Researcher: The site on our target, adenosylcobinamide kinase, combines an acidic loop, exposed backbone and hydrophobic patches. How does a small helical binder meet all three while paying for the water it displaces?

The target: MAVAKNQVTLVLGPANSGKSEWAEKLAKQSNHPVTYVATAIADPNDPGWQKKLQKHASRRPTSWQTQEIPTALAEFIAQGTAQDCLLIDSLGTWVANLLVETEAEWEVTLTHFLDTLQQTSSQVILVGEETGWGVIPAYKSGRVFRDRLGNLTRQIGENAAEVYLITGGYALPLKAIGYPL

The starting minibinder: SDDADELMAEFIEVLRDAGIPEESIQRIVAALLAVDPEGDEPGEEAVAVFQDIMRANGFSSDNLESEPGRTYWFLRIIALNIIKLLRRRKRRQR

Modelled complex:
Amino acid sequence: MAVAKNQVTLVLGPANSGKSEWAEKLAKQSNHPVTYVATAIADPNDPGWQKKLQKHASRRPTSWQTQEIPTALAEFIAQGTAQDCLLIDSLGTWVANLLVETEAEWEVTLTHFLDTLQQTSSQVILVGEETGWGVIPAYKSGRVFRDRLGNLTRQIGENAAEVYLITGGYALPLKAIGYPL
Amino acid sequence: SDDADELMAEFIEVLRDAGIPEESIQRIVAALLAVDPEGDEPGEEAVAVFQDIMRANGFSSDNLESEPGRTYWFLRIIALNIIKLLRRRKRRQR
Repeated sequence: MAVAKNQVTLVLGPANSGKSEWAEKLAKQSNHPVTYVATAIADPNDPGWQKKLQKHASRRPTSWQTQEIPTALAEFIAQGTAQDCLLIDSLGTWVANLLVETEAEWEVTLTHFLDTLQQTSSQVILVGEETGWGVIPAYKSGRVFRDRLGNLTRQIGENAAEVYLITGGYALPLKAIGYPL
Repeated sequence: SDDADELMAEFIEVLRDAGIPEESIQRIVAALLAVDPEGDEPGEEAVAVFQDIMRANGFSSDNLESEPGRTYWFLRIIALNIIKLLRRRKRRQR
């Protein structure tokens, strides 16, 4: 046995699609303790932000741990074991947090993250934003964001055990109904 | 490459397109440029100035699904990245 297949699930969808809710449903079915990994950079002085965070947290089981990991995702995942389920919400915010990276720096970060996902023994559920269909963003940083996120999620999906697209009120199991590229 | 000047120019362009008054933009920019390279926070004072001005102009995190909420979220991410770049520059100049 050369390499054990990891338990990576990718959940994609546009804004307000229900993608986080589907990912939470999948995590609830896990036989392992769940850690919710939030990638948003906290703003303790923004009441609207705090209210949204409280609302989202109230929807999750109180038994789940929460970790705020804005940038060091690969490092955090590498600390996990086969007894862990990690729900990472979201890849889009993680990519956005790292827009300061040059293309060369991002390539290193991307390669490290993908290698870590391939080596992990943990169950990992990743929430990603679907942003790339048909619209060219007006600003350069938006185009960089779209391109990096699209490339990241495509490469994750190539090796993930499951890929879901959340749209129109449905969760579409892409590996069951699609053709691999 | 991620040049602080280039990202700042884009940030200003987005603020103008959103209708933020020029004097308010100048206040945000001044606060960003003043960040302490040895500061231990994500530029809390600069982010607070940004937040206050954006809220005064109808942009906030109150509803991130709305266009004003998405605009606020995008600009906040850019501002945080500008702070990182400016700190890198100031540290190299020491």

Modeller: The structures and binding effects here are computed, not observed. Each mutant is compared with the working design, the best one so far.

Researcher: What does changing the binder's isoleucine 78 to asparagine do?

Modeller: Ile78, in helix 4, only grazes target Ser141. Predicted binding is essentially unchanged, so isoleucine stays. Asparagine makes the same glancing contact, which suggests a peripheral position.

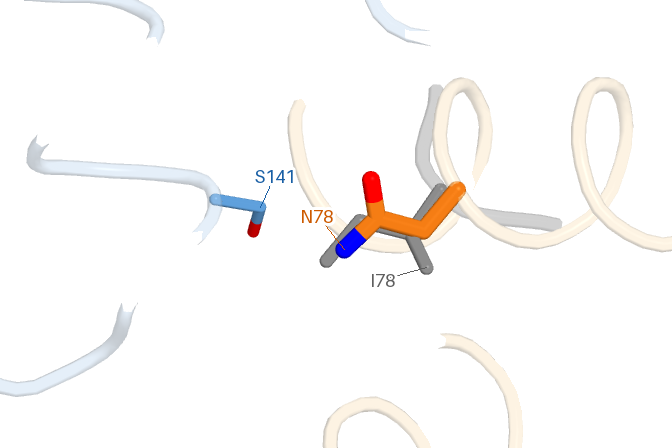
Isoleucine 78 to asparagine near target Ser141, with the old side chain gray, the new one orange and the target blue. Here and below, any dashes link polar atoms that lie close in one sampled model; the text follows the consensus of the predictions, so the two can differ.

Researcher: And glutamine 51 to arginine?

Modeller: From helix 3, Gln51 hydrogen-bonds to the target's Asn45 backbone and rests against its Asp46. The mutant is a far better predicted binder and becomes the working design. Arginine keeps those contacts and adds a salt bridge to target Asp43, so its positive charge probably complements the acidic loop. Binder Glu44 now also hydrogen-bonds to target Asn45, while lying close to the like charge of Asp43.

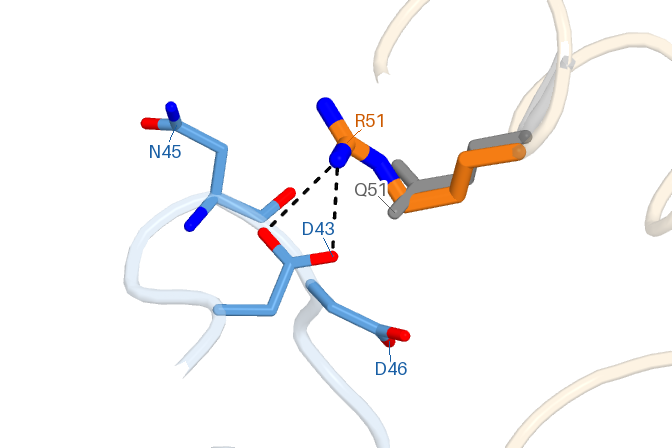
Glutamine 51 to arginine, with target Asp43, Asn45 and Asp46.

Researcher: What about arginine 76 to valine?

Modeller: Arg76, in helix 4, forms a salt bridge with target Asp43 and hydrogen-bonds to the neighbouring Ile41 and Ala42 backbone. Predicted binding is far weaker, so arginine stays. Valine makes no lasting contact, presumably because it lacks the reach, charge and donor groups.

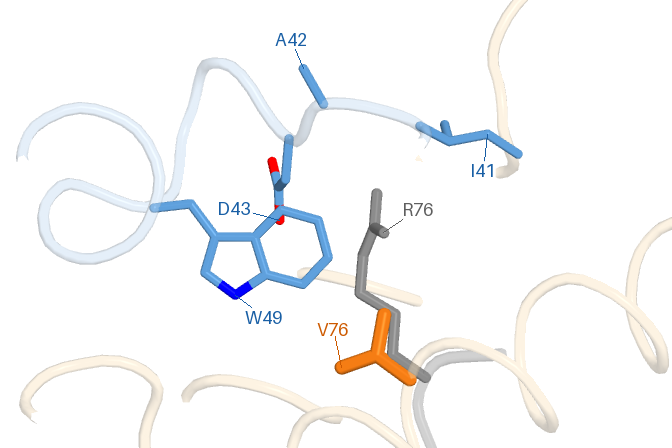
Arginine 76 to valine, with target Ile41, Ala42, Asp43 and Trp49.

Researcher: Lysine 84 to methionine?

Modeller: Lys84, further along helix 4, leans on target Val100. The mutant ranks about the same and is not kept. Methionine makes that contact too, so the charge seems dispensable.

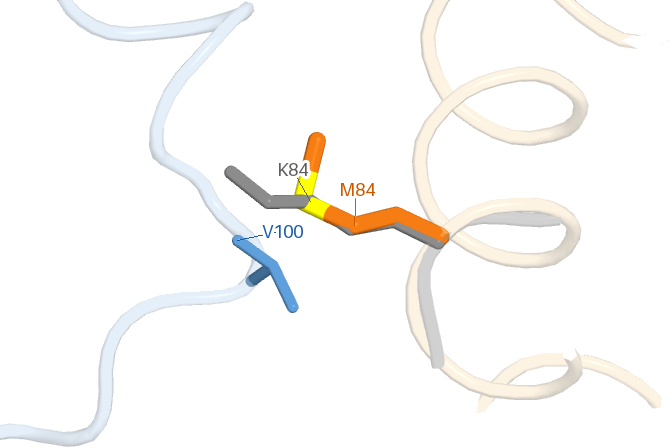
Lysine 84 to methionine, beside target Val100.

Researcher: Suppose we combine valine 47 to glutamine, arginine 76 to tryptophan and isoleucine 77 to histidine.

Modeller: Val47, in helix 3, brushes target Asp43, Arg76 grips that same loop, and Ile77 sits against target Ala96. This is a poorer predicted binder and is dropped. Gln47 remains marginal and His77 still meets Ala96. Trp76 bonds to the target's Ile41 backbone and touches its Trp49, but loses the salt bridge. That loss is a plausible cause, though the substitutions are not separated.

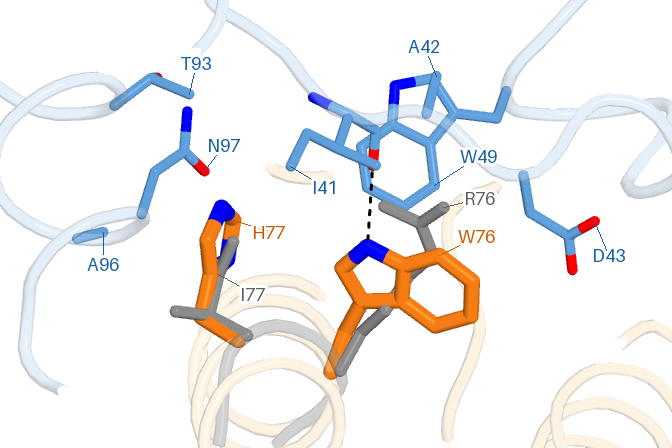
Arginine 76 to tryptophan and isoleucine 77 to histidine, with target residues including Ile41, Asp43, Trp49 and Ala96.

Researcher: How does asparagine 81 to leucine fare?

Modeller: Asn81, in helix 4, hydrogen-bonds to the backbone of target Ala96 and Val100. The substitution is predicted to weaken binding, so asparagine stays. Leucine retains contact with target Leu99, but its side chain cannot hydrogen-bond, probably leaving that backbone without a partner.

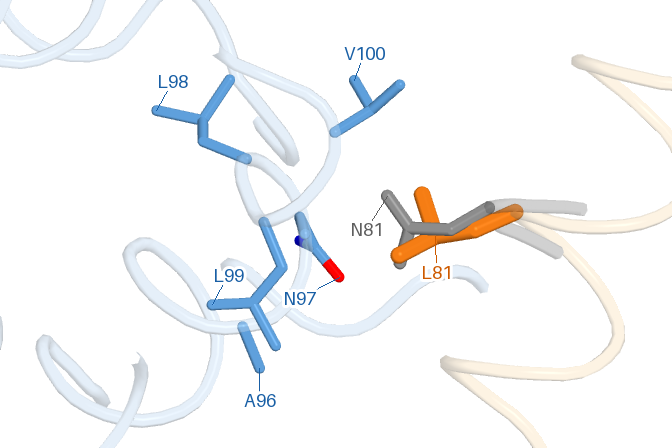
Asparagine 81 to leucine, with target Ala96 through Val100.

Researcher: What of aspartate 3 to glutamine, valine 14 to methionine and glutamate 44 to glutamine together?

Modeller: In helix 1, Asp3 has no stable contact and Val14 meets target Tyr139. Glu44, in helix 3, bonds to target Asn45 near Asp43. The mutant ranks better, and all three substitutions enter the working design. Gln3 hydrogen-bonds to the target's Val100 backbone, Met14 stays on Tyr139, and Gln44 sheds the like-charge pairing while only skimming Asn45. The new bond, reduced repulsion or both could be responsible.

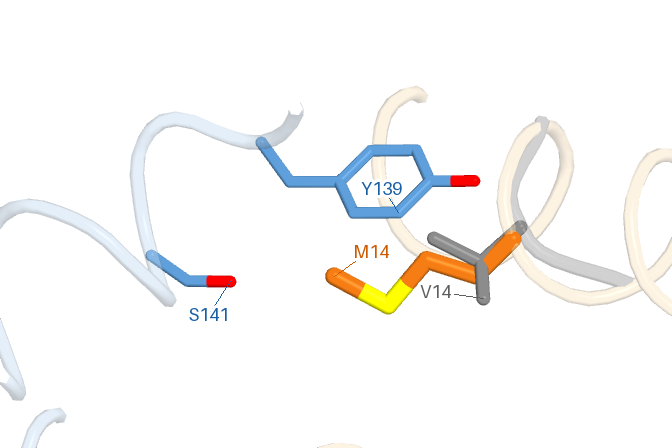
Valine 14 to methionine, with target Tyr139 and Ser141.

Researcher: And arginine 51 to tyrosine, with isoleucine 77 to valine and arginine 88 to alanine?

Modeller: Arg51 pairs with target Asp43, while Ile77 and Arg88, in helix 4, touch target Ala96 and Val100 respectively. This mutant is expected to be a weaker binder and is set aside. Tyr51 lies against target Asp46 and Pro47 without a salt bridge, Val77 keeps its contact, and Ala88 loses its own. The missing salt bridge may matter, but so may the shortened side chains.

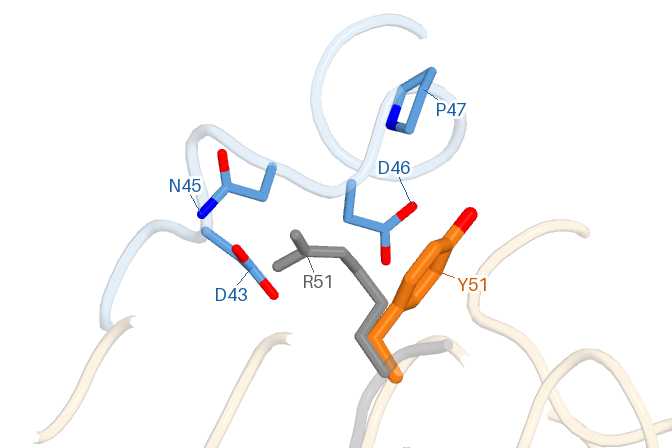
Arginine 51 to tyrosine, with target Asp43, Asn45, Asp46 and Pro47.

Researcher: Asparagine 81 to aspartate?

Modeller: Asn81 now bonds to the backbone of target Ala96, Leu99 and Val100. The mutant ranks worse, so asparagine remains. Aspartate merely rests against Val100. It has nearly asparagine's shape but, like leucine, no side-chain donor, which points to a need for the amide NH2.

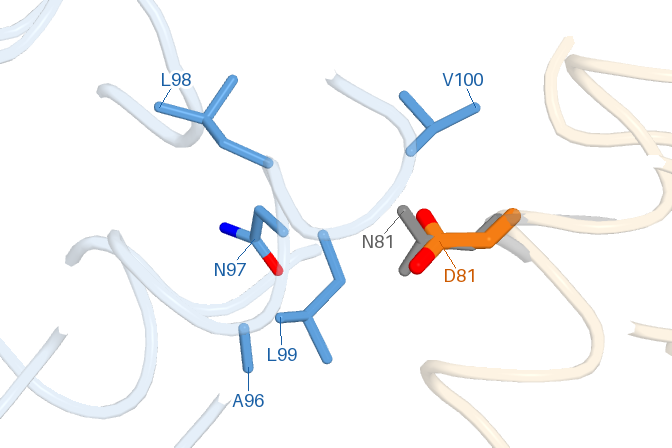
Asparagine 81 to aspartate, with target Ala96 through Val100.

Researcher: What happens with arginine 70 to tyrosine?

Modeller: Arg70, in helix 4, scarcely reaches target Ala15. Predicted binding holds level, and arginine stays. Tyrosine just brushes target Phe145, apparently trading one marginal contact for another.

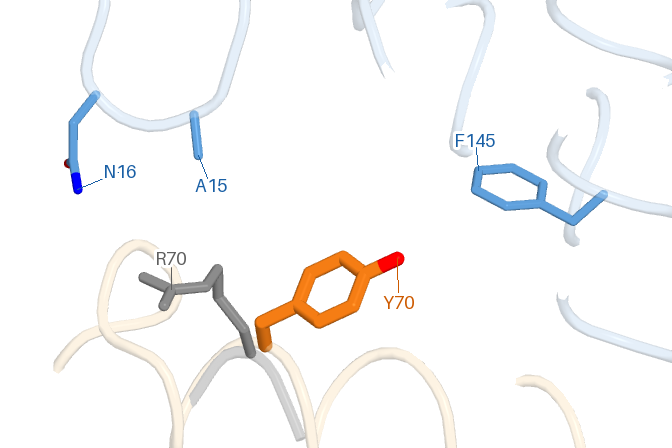
Arginine 70 to tyrosine, with target Ala15, Asn16 and Phe145.

Researcher: Phenylalanine 74 to tryptophan?

Modeller: Phe74, in helix 4, lies against target Phe145. The substitution is predicted to strengthen binding and joins the working design. Tryptophan spans target Leu99, Ser141, Gly142 and Phe145, so its larger ring probably fills this partly hydrophobic patch more completely.

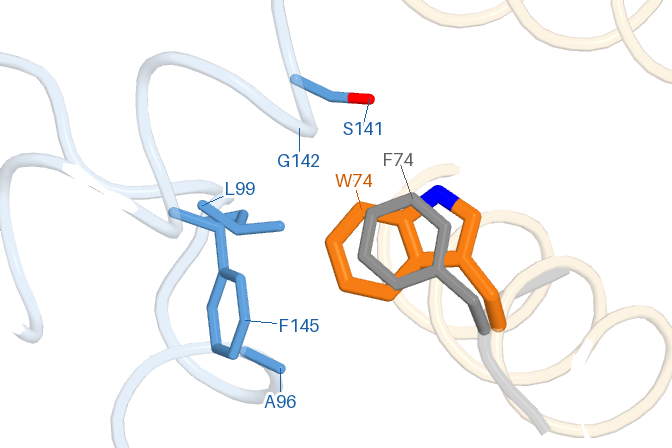
Phenylalanine 74 to tryptophan, with target Ala96, Leu99, Ser141, Gly142 and Phe145.

Researcher: What if we return methionine 14 to valine?

Modeller: Met14 rests on target Tyr139. The ranking hardly moves, and methionine is retained. Valine touches the same ring, suggesting that the earlier triple mutant owes its advantage more to position 3, position 44 or both.

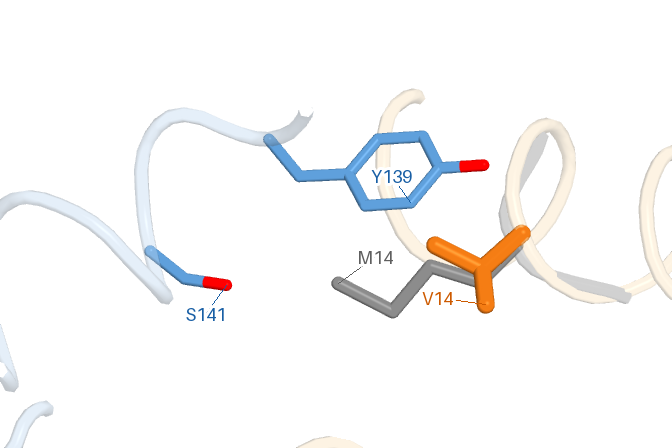
Methionine 14 to valine, with target Tyr139 and Ser141.

Researcher: How about glutamine 3 to histidine, isoleucine 77 to tryptophan and arginine 88 to lysine?

Modeller: Gln3 bonds to the target's Val100 backbone, Ile77 meets its Ala96, and Arg88 now only grazes Val100. This is a far poorer predicted binder, and none is kept. Yet His3 bonds to the backbone of target Leu99 and Val100, Trp77 adds contacts with target Thr93 and Asn97, and Lys88 forms a salt bridge with target Glu105. These contacts do not explain the decline.

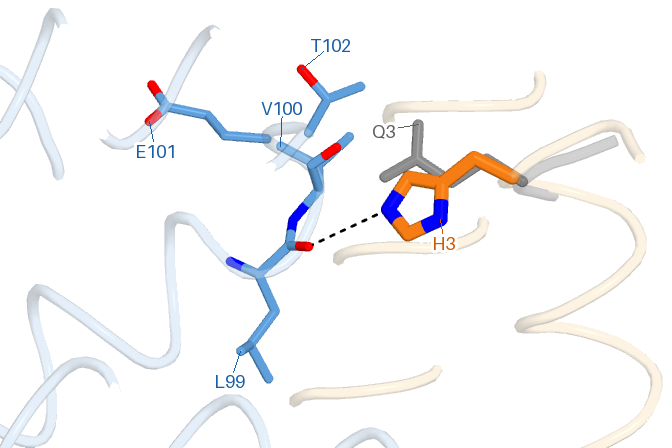
Glutamine 3 to histidine, with target Leu99 through Thr102.

Researcher: And aspartate 17 to valine, arginine 76 to tyrosine and asparagine 81 to aspartate?

Modeller: Asp17, in helix 1, hydrogen-bonds to target Tyr139. Arg76 pairs with target Asp43, and both it and Asn81 bond to target backbone. The mutant ranks far worse and is dropped. Val17 and Asp81 lose their hydrogen bonds, while Tyr76 keeps the bond to target Ile41 but no salt bridge. Asp81 is unfavorable alone, and the other losses may compound it.

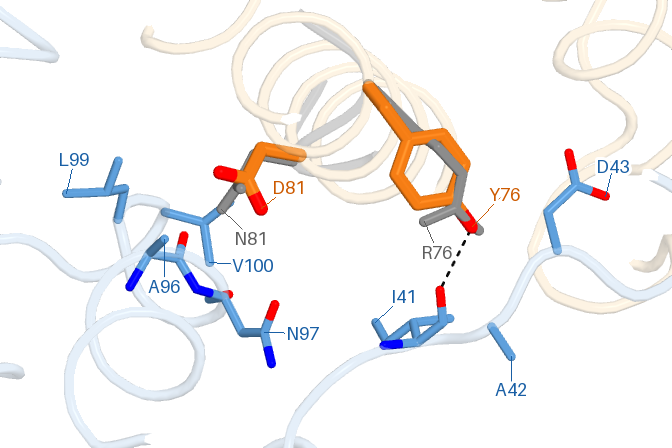
Asparagine 81 to aspartate and arginine 76 to tyrosine, with target residues including Ile41, Asp43, Ala96 and Val100.

Researcher: Arginine 70 to glutamine?

Modeller: Arg70 has no persistent target contact in the working design. The mutant is expected to bind about as well, and arginine stays. Glutamine finds no partner either, so this position probably contributes little.

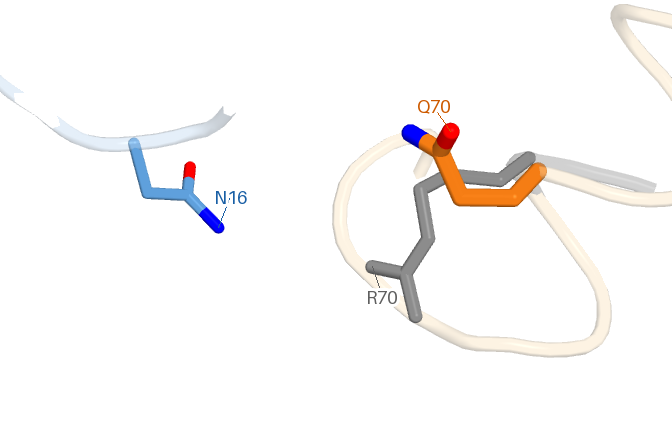
Arginine 70 to glutamine, with target Asn16.

Researcher: What does glutamate 10 to aspartate do?

Modeller: Glu10, in helix 1, lies along target Tyr139, Lys140 and Ser141, bonding to the serine's side chain and backbone. Predicted binding is much the same, so glutamate stays. Aspartate loses the packing but keeps those bonds and adds one to the Lys140 backbone. Either carboxylate appears to serve.

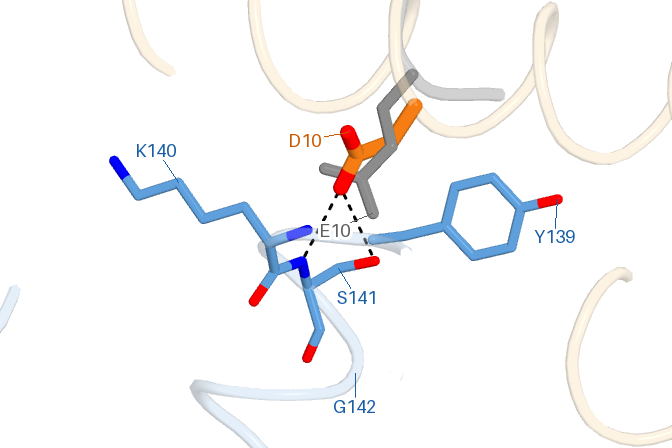
Glutamate 10 to aspartate, with target Tyr139 through Gly142.

Researcher: Which design ranks best overall?

Modeller: The one carrying Gln3, Met14, Gln44, Arg51 and Trp74. It is a far better predicted binder than the start, with a confidently modelled interface.

Its sequence: SDQADELMAEFIEMLRDAGIPEESIQRIVAALLAVDPEGDEPGQEAVAVFRDIMRANGFSSDNLESEPGRTYWWLRIIALNIIKLLRRRKRRQR

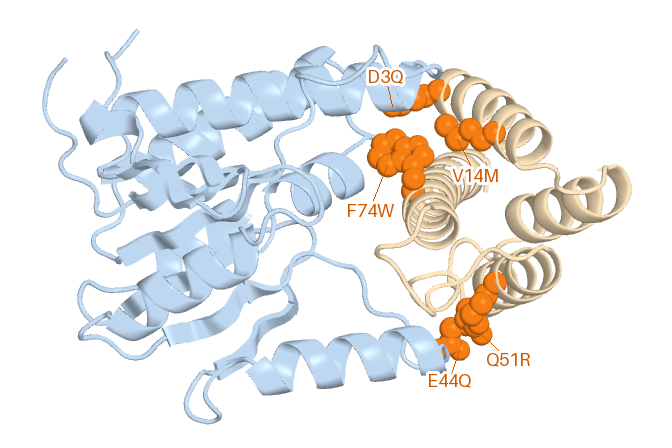
The final complex, with the target pale blue, the binder pale orange and side chains that differ from the start as orange spheres.

Researcher: So what does this target want from a binder?

Modeller: The predictions favor arginines at binder positions 51 and 76, both pairing with target Asp43, and possibly a neutral residue at 44 nearby. They favor asparagine at 81 to donate hydrogen bonds to the target's backbone, and tryptophan at 74 to cover the patch between target Leu99 and Phe145. Glutamine at 3 may help. Position 10 accepts either acidic residue and 14 either valine or methionine, while 70, 78 and 84 tolerate the substitutions tried.

They argue against giving up either salt bridge to the acidic loop, or putting a side chain that cannot donate at 81. Extra contacts alone are no assurance of stronger predicted binding.